Q: What surface does this nanobody cover on its target, a DUF5082 domain-containing protein from Bacillota? Numbering runs sequentially along each chain, not by an antibody scheme.

The target: MTLASYYSLLRKKGEELQRVYHCEAKLLNSQAEFQAYQRFVMEPELSSNTWDGKKAEKFQQIRHEDMLESYQDMMEQQFSVVFDQLSAKANDIKEEINLIRQMIAQLEAQQAEQ

The starting nanobody: QVQLVESGGGLVQAGGSLRLSCAASGSIDKNYRMGWYRQAPGKERELVAAIDFSDGFIYYADSVKGRFTISRDNAKNTVYLQMNSLKPEDTAVYYCAALRPRGYQFYWGQGTQVTVSS

Modelled complex:
Amino acid sequence: MTLASYYSLLRKKGEELQRVYHCEAKLLNSQAEFQAYQRFVMEPELSSNTWDGKKAEKFQQIRHEDMLESYQDMMEQQFSVVFDQLSAKANDIKEEINLIRQMIAQLEAQQAEQ
Amino acid sequence: QVQLVESGGGLVQAGGSLRLSCAASGSIDKNYRMGWYRQAPGKERELVAAIDFSDGFIYYADSVKGRFTISRDNAKNTVYLQMNSLKPEDTAVYYCAALRPRGYQFYWGQGTQVTVSS
Repeated sequence: MTLASYYSLLRKKGEELQRVYHCEAKLLNSQAEFQAYQRFVMEPELSSNTWDGKKAEKFQQIRHEDMLESYQDMMEQQFSVVFDQLSAKANDIKEEINLIRQMIAQLEAQQAEQ
Repeated sequence: QVQLVESGGGLVQAGGSLRLSCAASGSIDKNYRMGWYRQAPGKERELVAAIDFSDGFIYYADSVKGRFTISRDNAKNTVYLQMNSLKPEDTAVYYCAALRPRGYQFYWGQGTQVTVSS
């Protein structure tokens, strides 16, 4: 395989990793939004710097106590599963990138010895 | 708990440079990834650069490759973002973030404004 093909593959893998991290960022924003809803339901006073009240009104339609606790547990399990999958995917891509970098370094060293 | 404090933002002319710092207080171990996100008005936060403490892996968004450099100082639990060749489209609030992927924990700083004038 040529240096040019290794650099091309490295770029492709970097793009894949960026997409994984982008998905993490979007999921984090969604989780932070959901946690703000949970805090509002449990503590009626809202923090002045977290959120608008329209989303709080929507969440109040969910009758709570045991139902809210079950809903929270389900959502946290689903977030955890998705983050684990994204983390595993990111680690696989990073391993591939490190291998490609090693191959590039070997080929560049061979060329310098020429 | 982890607290993150950003500094180094400001107003700069296009083509100029700024260096952002993020000091972490509390327990940061090798299972954390730290990085910089930015958010322009009316847009979603986007990842700009990140460094994984477990293996030193560094990531850059394509829009900043070759212009921005992320680094860390392990002794101070501090992460830096050196921003060179700044463009007006780099204008945003820059947030430091710390993420522990397994066992999921996430922390944001308060953000620091970067404004690049043309």

A: The modelled site is a helical surface that mixes hydrophobic side chains with polar and charged ones. Every structure and every change in binding here is computed, and none is confirmed by measurement.

Q: Call the best binder so far the working design. Should its Y59N mutant, changed in CDR2, bind worse?

A: No, the prediction is about the same. Neither the starting nanobody nor this mutant can be placed reliably on the target, so contacts cannot explain why losing the ring is tolerated.

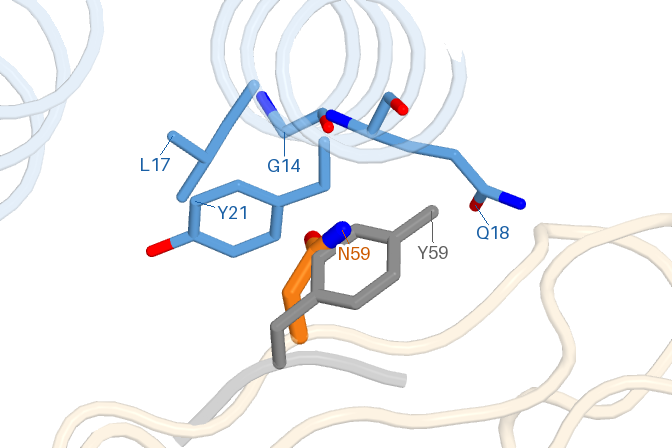
Binder mutation Y59N, with the old side chain gray, the new one orange, and target L17, Q18 and Y21 blue. Throughout, dashed lines are the polar contacts of just the one model drawn; the text counts only contacts that most of the models share.

Q: Does F57W, also in CDR2, push affinity up or down?

A: Neither, as modelled. One aromatic ring gives way to a larger one, and the binding position stays uncertain.

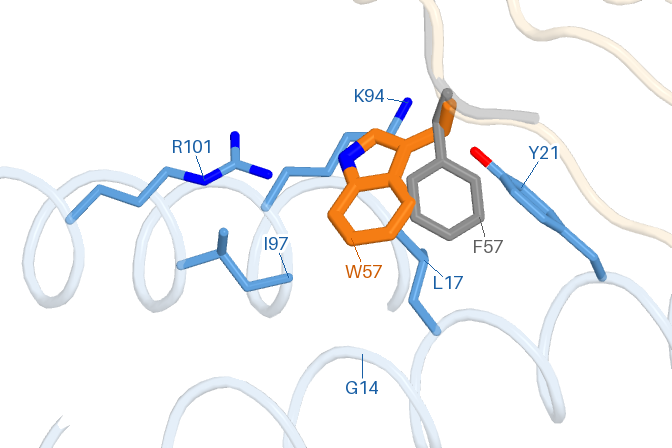
F57W near target L17, K94 and I97, with the old binder overlaid on the new pose.

Q: Should I expect Y59Q to boost binding?

A: No, expect little change. Glutamine reaches further than asparagine, but neither amide settles the nanobody into a dependable pose.

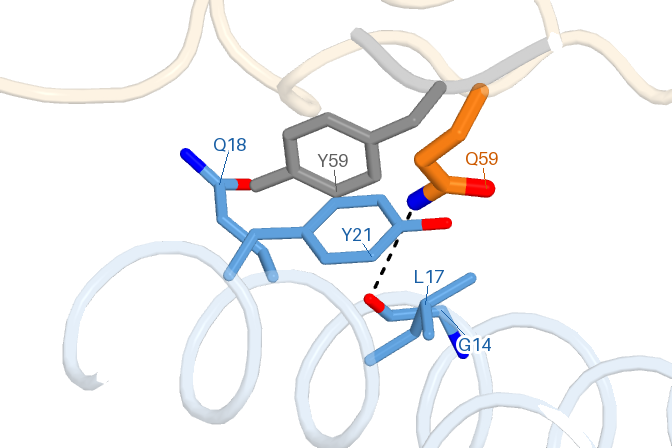
Y59Q beside target L17, Q18 and Y21.

Q: With R33F in CDR1 and Y104N in CDR3, would the binder hold on more firmly?

A: No, less firmly, by prediction. The pair removes a positive charge from one loop and a ring from another. Without a trustworthy pose, I cannot apportion the loss.

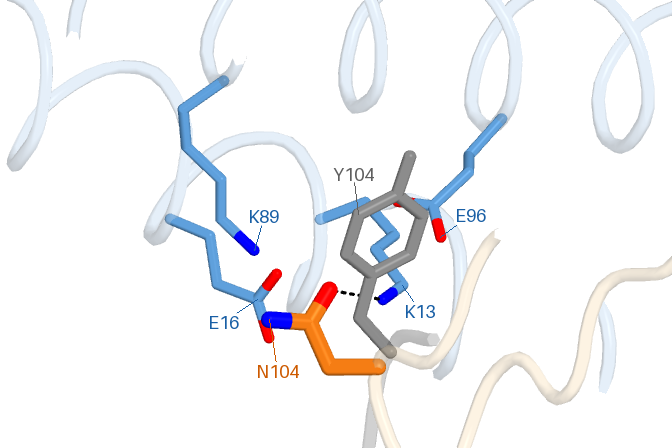
Y104N with target K13, E16, K89 and E96, the old binder overlaid on the new pose.

Q: Would R33W alone raise or lower binding?

A: The prediction is lower. Placement remains uncertain, but a bulky ring seems a poor substitute for the binder's flexible, charged arginine.

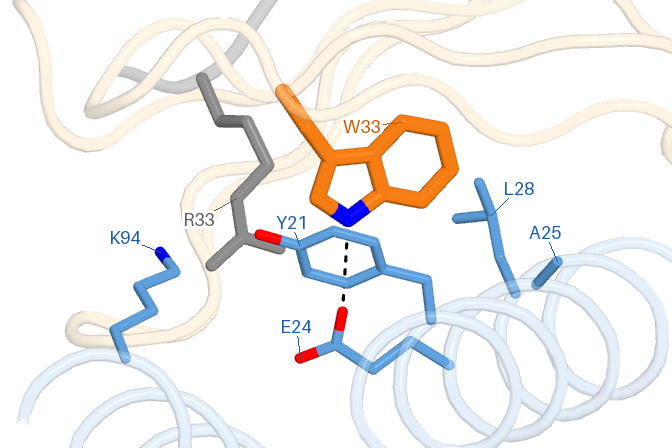
R33W among target Y21, E24, L28 and K94.

Q: Should F57W together with F106L, in CDR3, bind worse than the working design?

A: No, it is expected to bind about as well. Both positions stay hydrophobic, and no clear interface emerges.

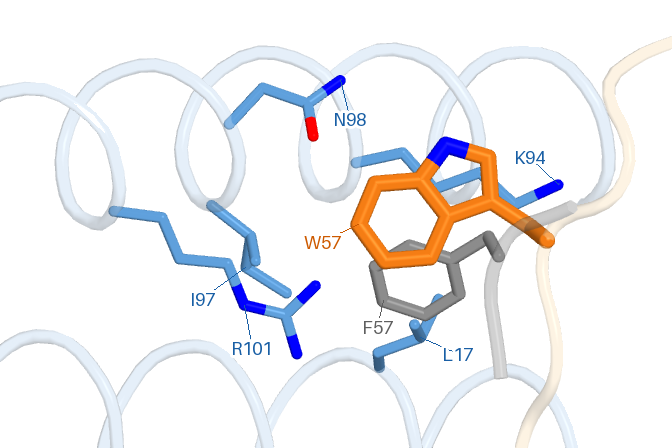
F57W beside target L17, K94, I97 and R101.

Q: Which way does affinity go when R33F is paired with Y104K?

A: Down, as computed. Lysine restores the net charge lost with arginine, so overall charge alone seems not to be the issue. There are no dependable contacts to say more.

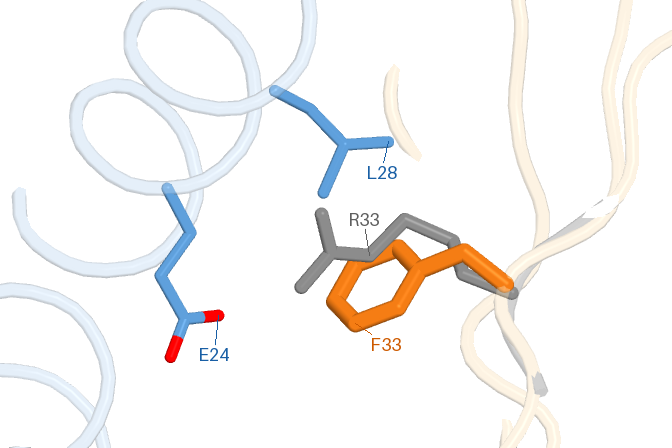
R33F near target E24 and L28, with the old binder overlaid on the new pose.

Q: Can I expect a boost from R33Q?

A: No, expect about the same binding, with the pose still unresolved. Glutamine is uncharged but fairly long and polar, which may preserve some of what arginine offers.

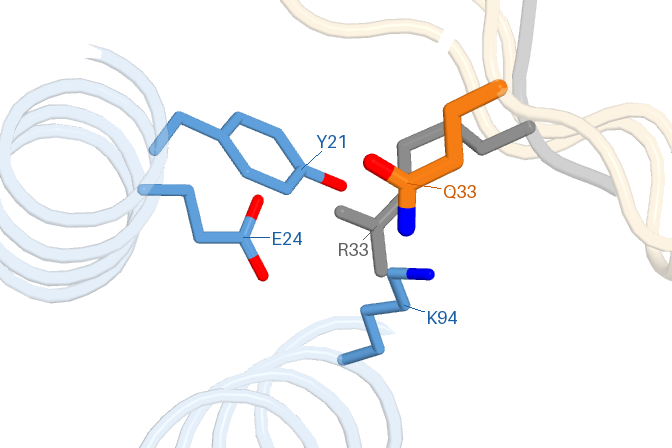
R33Q with target Y21, E24 and K94.

Q: Would D55W and F57Q, both in CDR2, give a firmer hold?

A: No, the predicted hold is weaker. The loop trades an acid for a large ring, and a ring for an amide. Either could be responsible, and neither complex is clear enough to decide.

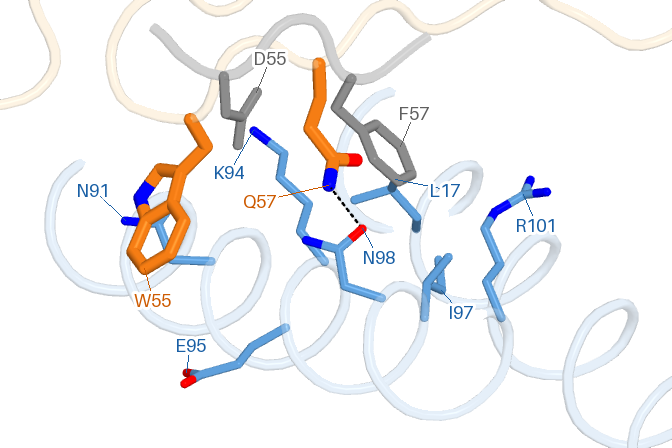
D55W and F57Q near target L17, K94, I97 and N98.

Q: Does R33N raise or lower binding?

A: It is expected to lower it. Asparagine is one carbon shorter than the tolerated glutamine, and tryptophan also loses ground, so I infer that binder position 33 prefers a long, flexible, polar side chain. No reliable pose backs that up, and the starting sequence remains the working design.

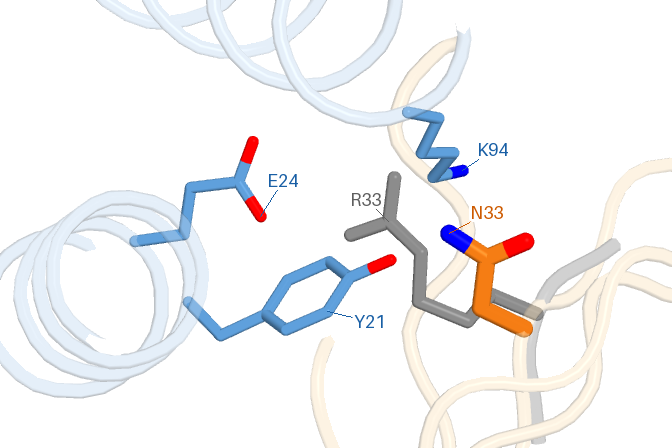
R33N with target Y21, E24 and K94.

Q: Should a mutant with F53L in CDR2 and F106Q bind worse?

A: No, it is predicted to bind better, and it becomes the working design. There is now a credible pose, in which binder Q106 hydrogen-bonds to target Q31, something phenylalanine's side chain cannot do. Binder L53 makes no lasting contact with the target. The hydrogen bond is a plausible explanation, but the mutations arrive together, so neither gets sole credit.

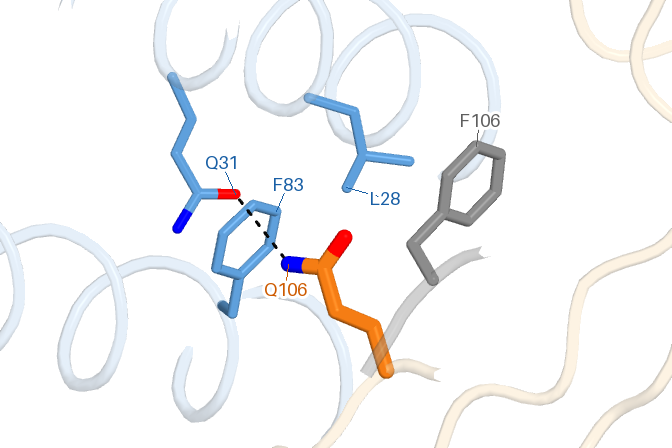
F106Q beside target L28, Q31 and F83.

Q: Does F57R move affinity up or down from there?

A: Far down, in the prediction. Binder F57 rests against target L17, K94 and I97, whereas the arginine mutant has no well-defined pose. A ring suits leucine, isoleucine and the carbon stem of lysine. Arginine probably fits that patch poorly and brings its positive charge near the lysine's. F57 stays.

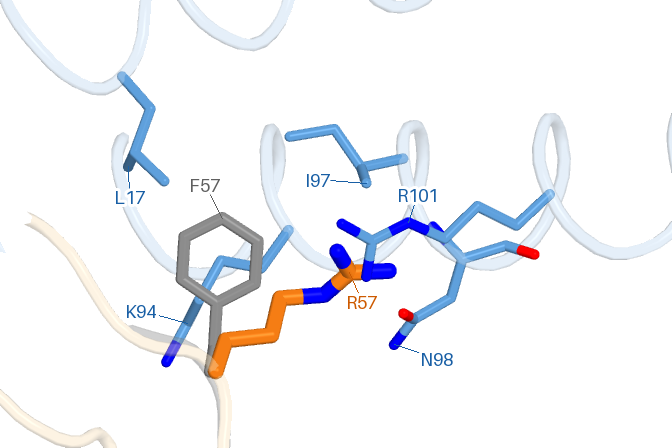
F57R near target L17, K94 and I97, with the mutant overlaid on the earlier pose.

Q: Should I expect Y104W to strengthen binding?

A: Yes, a large boost is predicted. Binder Y104 lies against target F83 and makes a backbone hydrogen bond to target D84. Tryptophan keeps both and also presses against target E24. Its broader ring system probably covers more of the helical surface without disturbing the backbone's hold. W104 joins the working design.

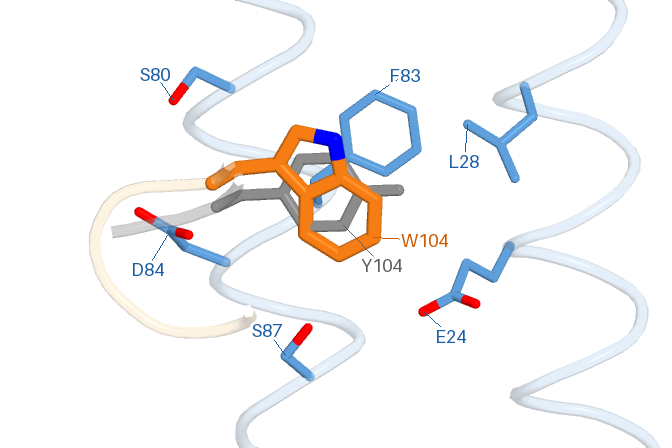
Y104W among target E24, F83 and D84.

Q: With I58T in CDR2, would the binder grip more firmly?

A: Yes, more firmly as modelled, and T58 is carried forward. Neither isoleucine nor threonine touches the target consistently. The only new feature is that binder R33 comes close to target K94, a pairing of like charges that should not help. The contacts do not explain this gain.

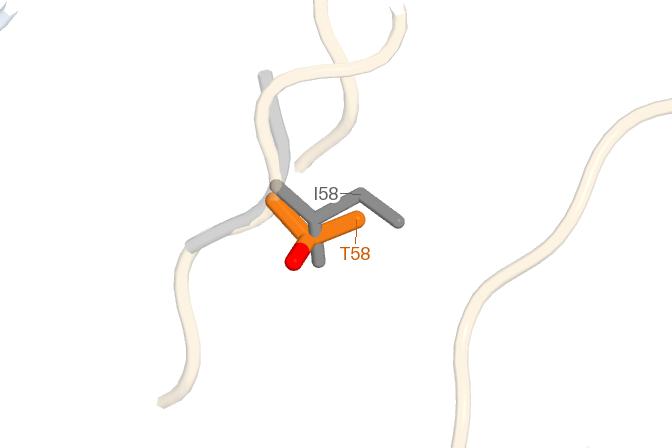
I58T, with no target residue near enough to be drawn.

Q: Would S54A in CDR2, combined with Q106L, raise or lower binding?

A: Lower it sharply, by prediction. Binder position 54 has no stable target contact either way. Leucine at 106 gives up the hydrogen bond to target Q31 and leans on target L28, and the pose shifts. Binder L47 gains packing with target A25, binder D52 a hydrogen bond to target Y21, and binder D55 a salt bridge to target K94.

Meanwhile, the binder's framework loses the salt bridge from E44 to target K26 and the hydrogen bonds from R45 to target N29 and the L28 backbone. Q106 may help keep that framework aligned, although S54A cannot be excluded as a cause. Neither mutation is kept.

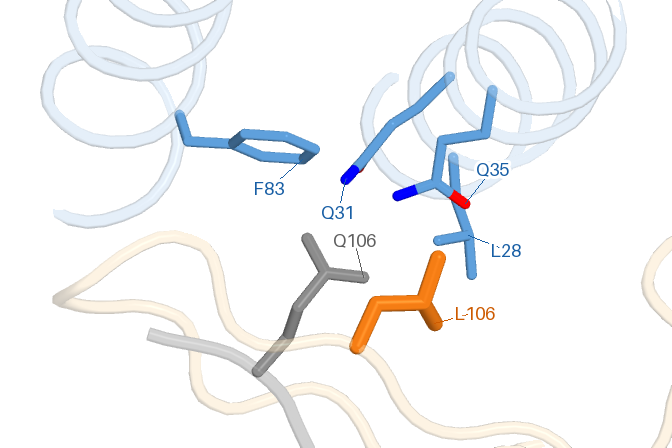
Q106L beside target L28, Q31, Q35 and F83.

Q: Should P101L, in CDR3, bind worse than the working design?

A: Yes, the computed binding is worse. Binder P101 grazes target D84, S87 and N91, while leucine brushes only D84. Proline restricts the backbone, so it may help by shaping the loop. Binder R33 also moves away from target K94, but separating those like charges does not rescue the mutant.

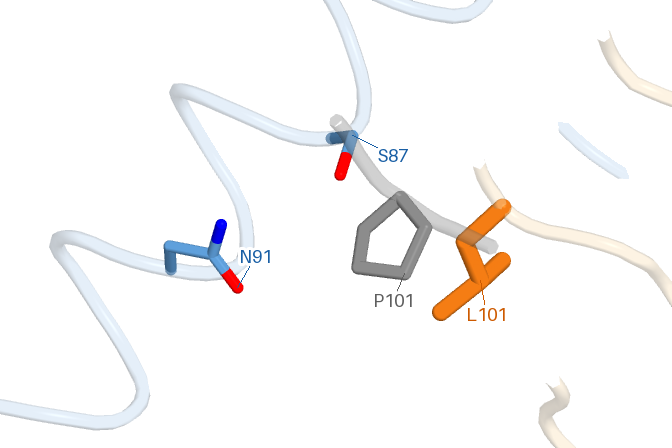
P101L near target S87 and N91.

Q: Does neighbouring R100N push affinity up or down?

A: Steeply down, as predicted. Neither residue keeps a contact with the target, yet binder W104 loses its backbone hydrogen bond to target D84, and binder Y59 comes off target L17. Binder R33 leaves target K94 here too. I infer that R100 supports the shape of CDR3 and, through it, the seating of the nanobody.

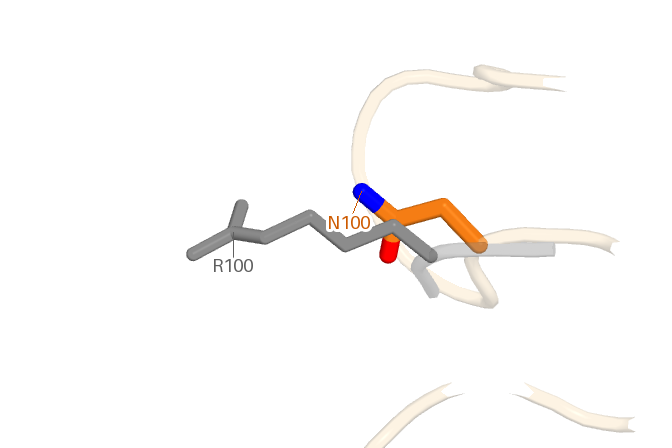
R100N, with no target residue within drawing range.

Q: Is a boost likely from R33P together with L99F, in CDR3?

A: No, expect a large decline. Binder R33 lies against target Y21 and forms a salt bridge with target E24, which binder L99 only skims. The mutant can no longer be placed with confidence. Proline cannot supply arginine's reach or charge and may bend CDR1, while phenylalanine may crowd the interface. Their effects cannot be separated.

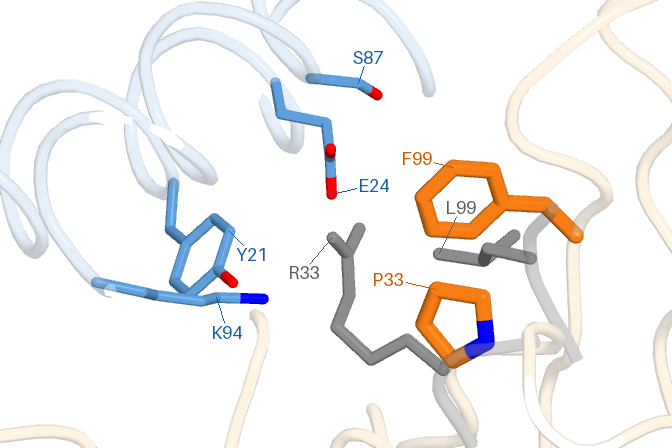
R33P and L99F near target Y21, E24 and K94, with the mutant overlaid on the earlier pose.

Q: Would G103T, in CDR3, make the hold firmer?

A: No, the modelled hold is much weaker. Binder G103 makes a backbone hydrogen bond to target D84, and threonine has no persistent target contact. Binder W104 also loses its bond to D84, binder R45 its bond to the target L28 backbone, and binder Y59 its packing with target L17. A new hydrogen bond from binder K65 to target Q18 does not compensate. Glycine probably permits a close approach or backbone turn that branched threonine obstructs.

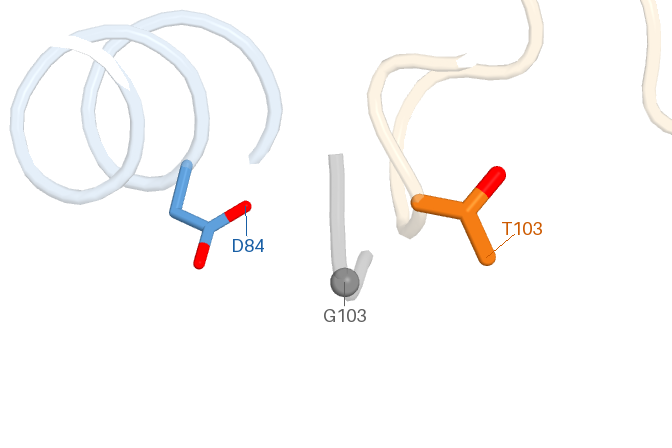
G103T beside target D84.

Q: Which design comes out best overall?

A: The one carrying F53L, I58T, Y104W and F106Q, predicted to bind far better than the start, with a confidently modelled interface.

Its sequence: QVQLVESGGGLVQAGGSLRLSCAASGSIDKNYRMGWYRQAPGKERELVAAIDLSDGFTYYADSVKGRFTISRDNAKNTVYLQMNSLKPEDTAVYYCAALRPRGWQQYWGQGTQVTVSS

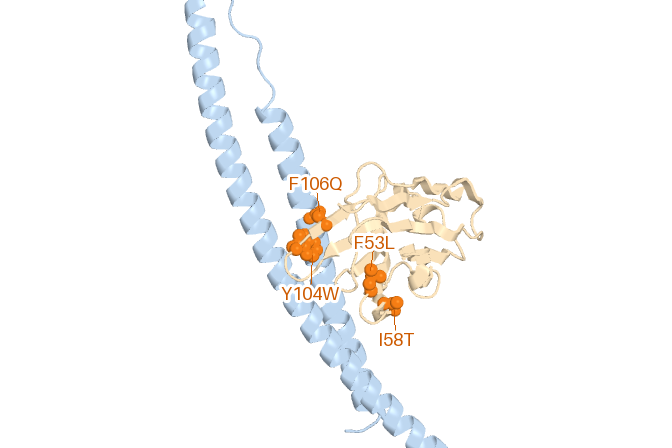
The whole final complex, with the target pale blue, the binder pale orange, and side chains that differ from the start as orange spheres.

Q: What does this target want from a binder?

A: In CDR3, the predictions favor glycine at 103 and tryptophan at 104, with both backbones bonded to target D84 and the large ring against target E24 and F83. They also favor glutamine at 106, facing target Q31, though that evidence comes only from paired mutations. In the other loops, they favor an aromatic residue at 57 for target L17, K94 and I97, and a long polar side chain at 33, where arginine reaches target Y21 and E24.

The modelled interface extends into the framework. Binder Y37 and W108 cover target L28, binder L47 meets target Y21, and binder E44, R45 and D62 make polar links to target K26, N29 and Q18, respectively. In CDR2, binder D52 pairs with target K94. No mutant probes those positions. Binder Y59 covers target L17, Q18 and Y21, although replacing it makes little difference in the poorly defined starting complex.

The predictions disfavor arginine at binder position 57, rings or short side chains at 33, and the replacements tried at R100, P101 and G103. Positions 58 and 100 both change predicted binding without steadily touching the target, so a lack of contacts does not make a loop residue safe to change.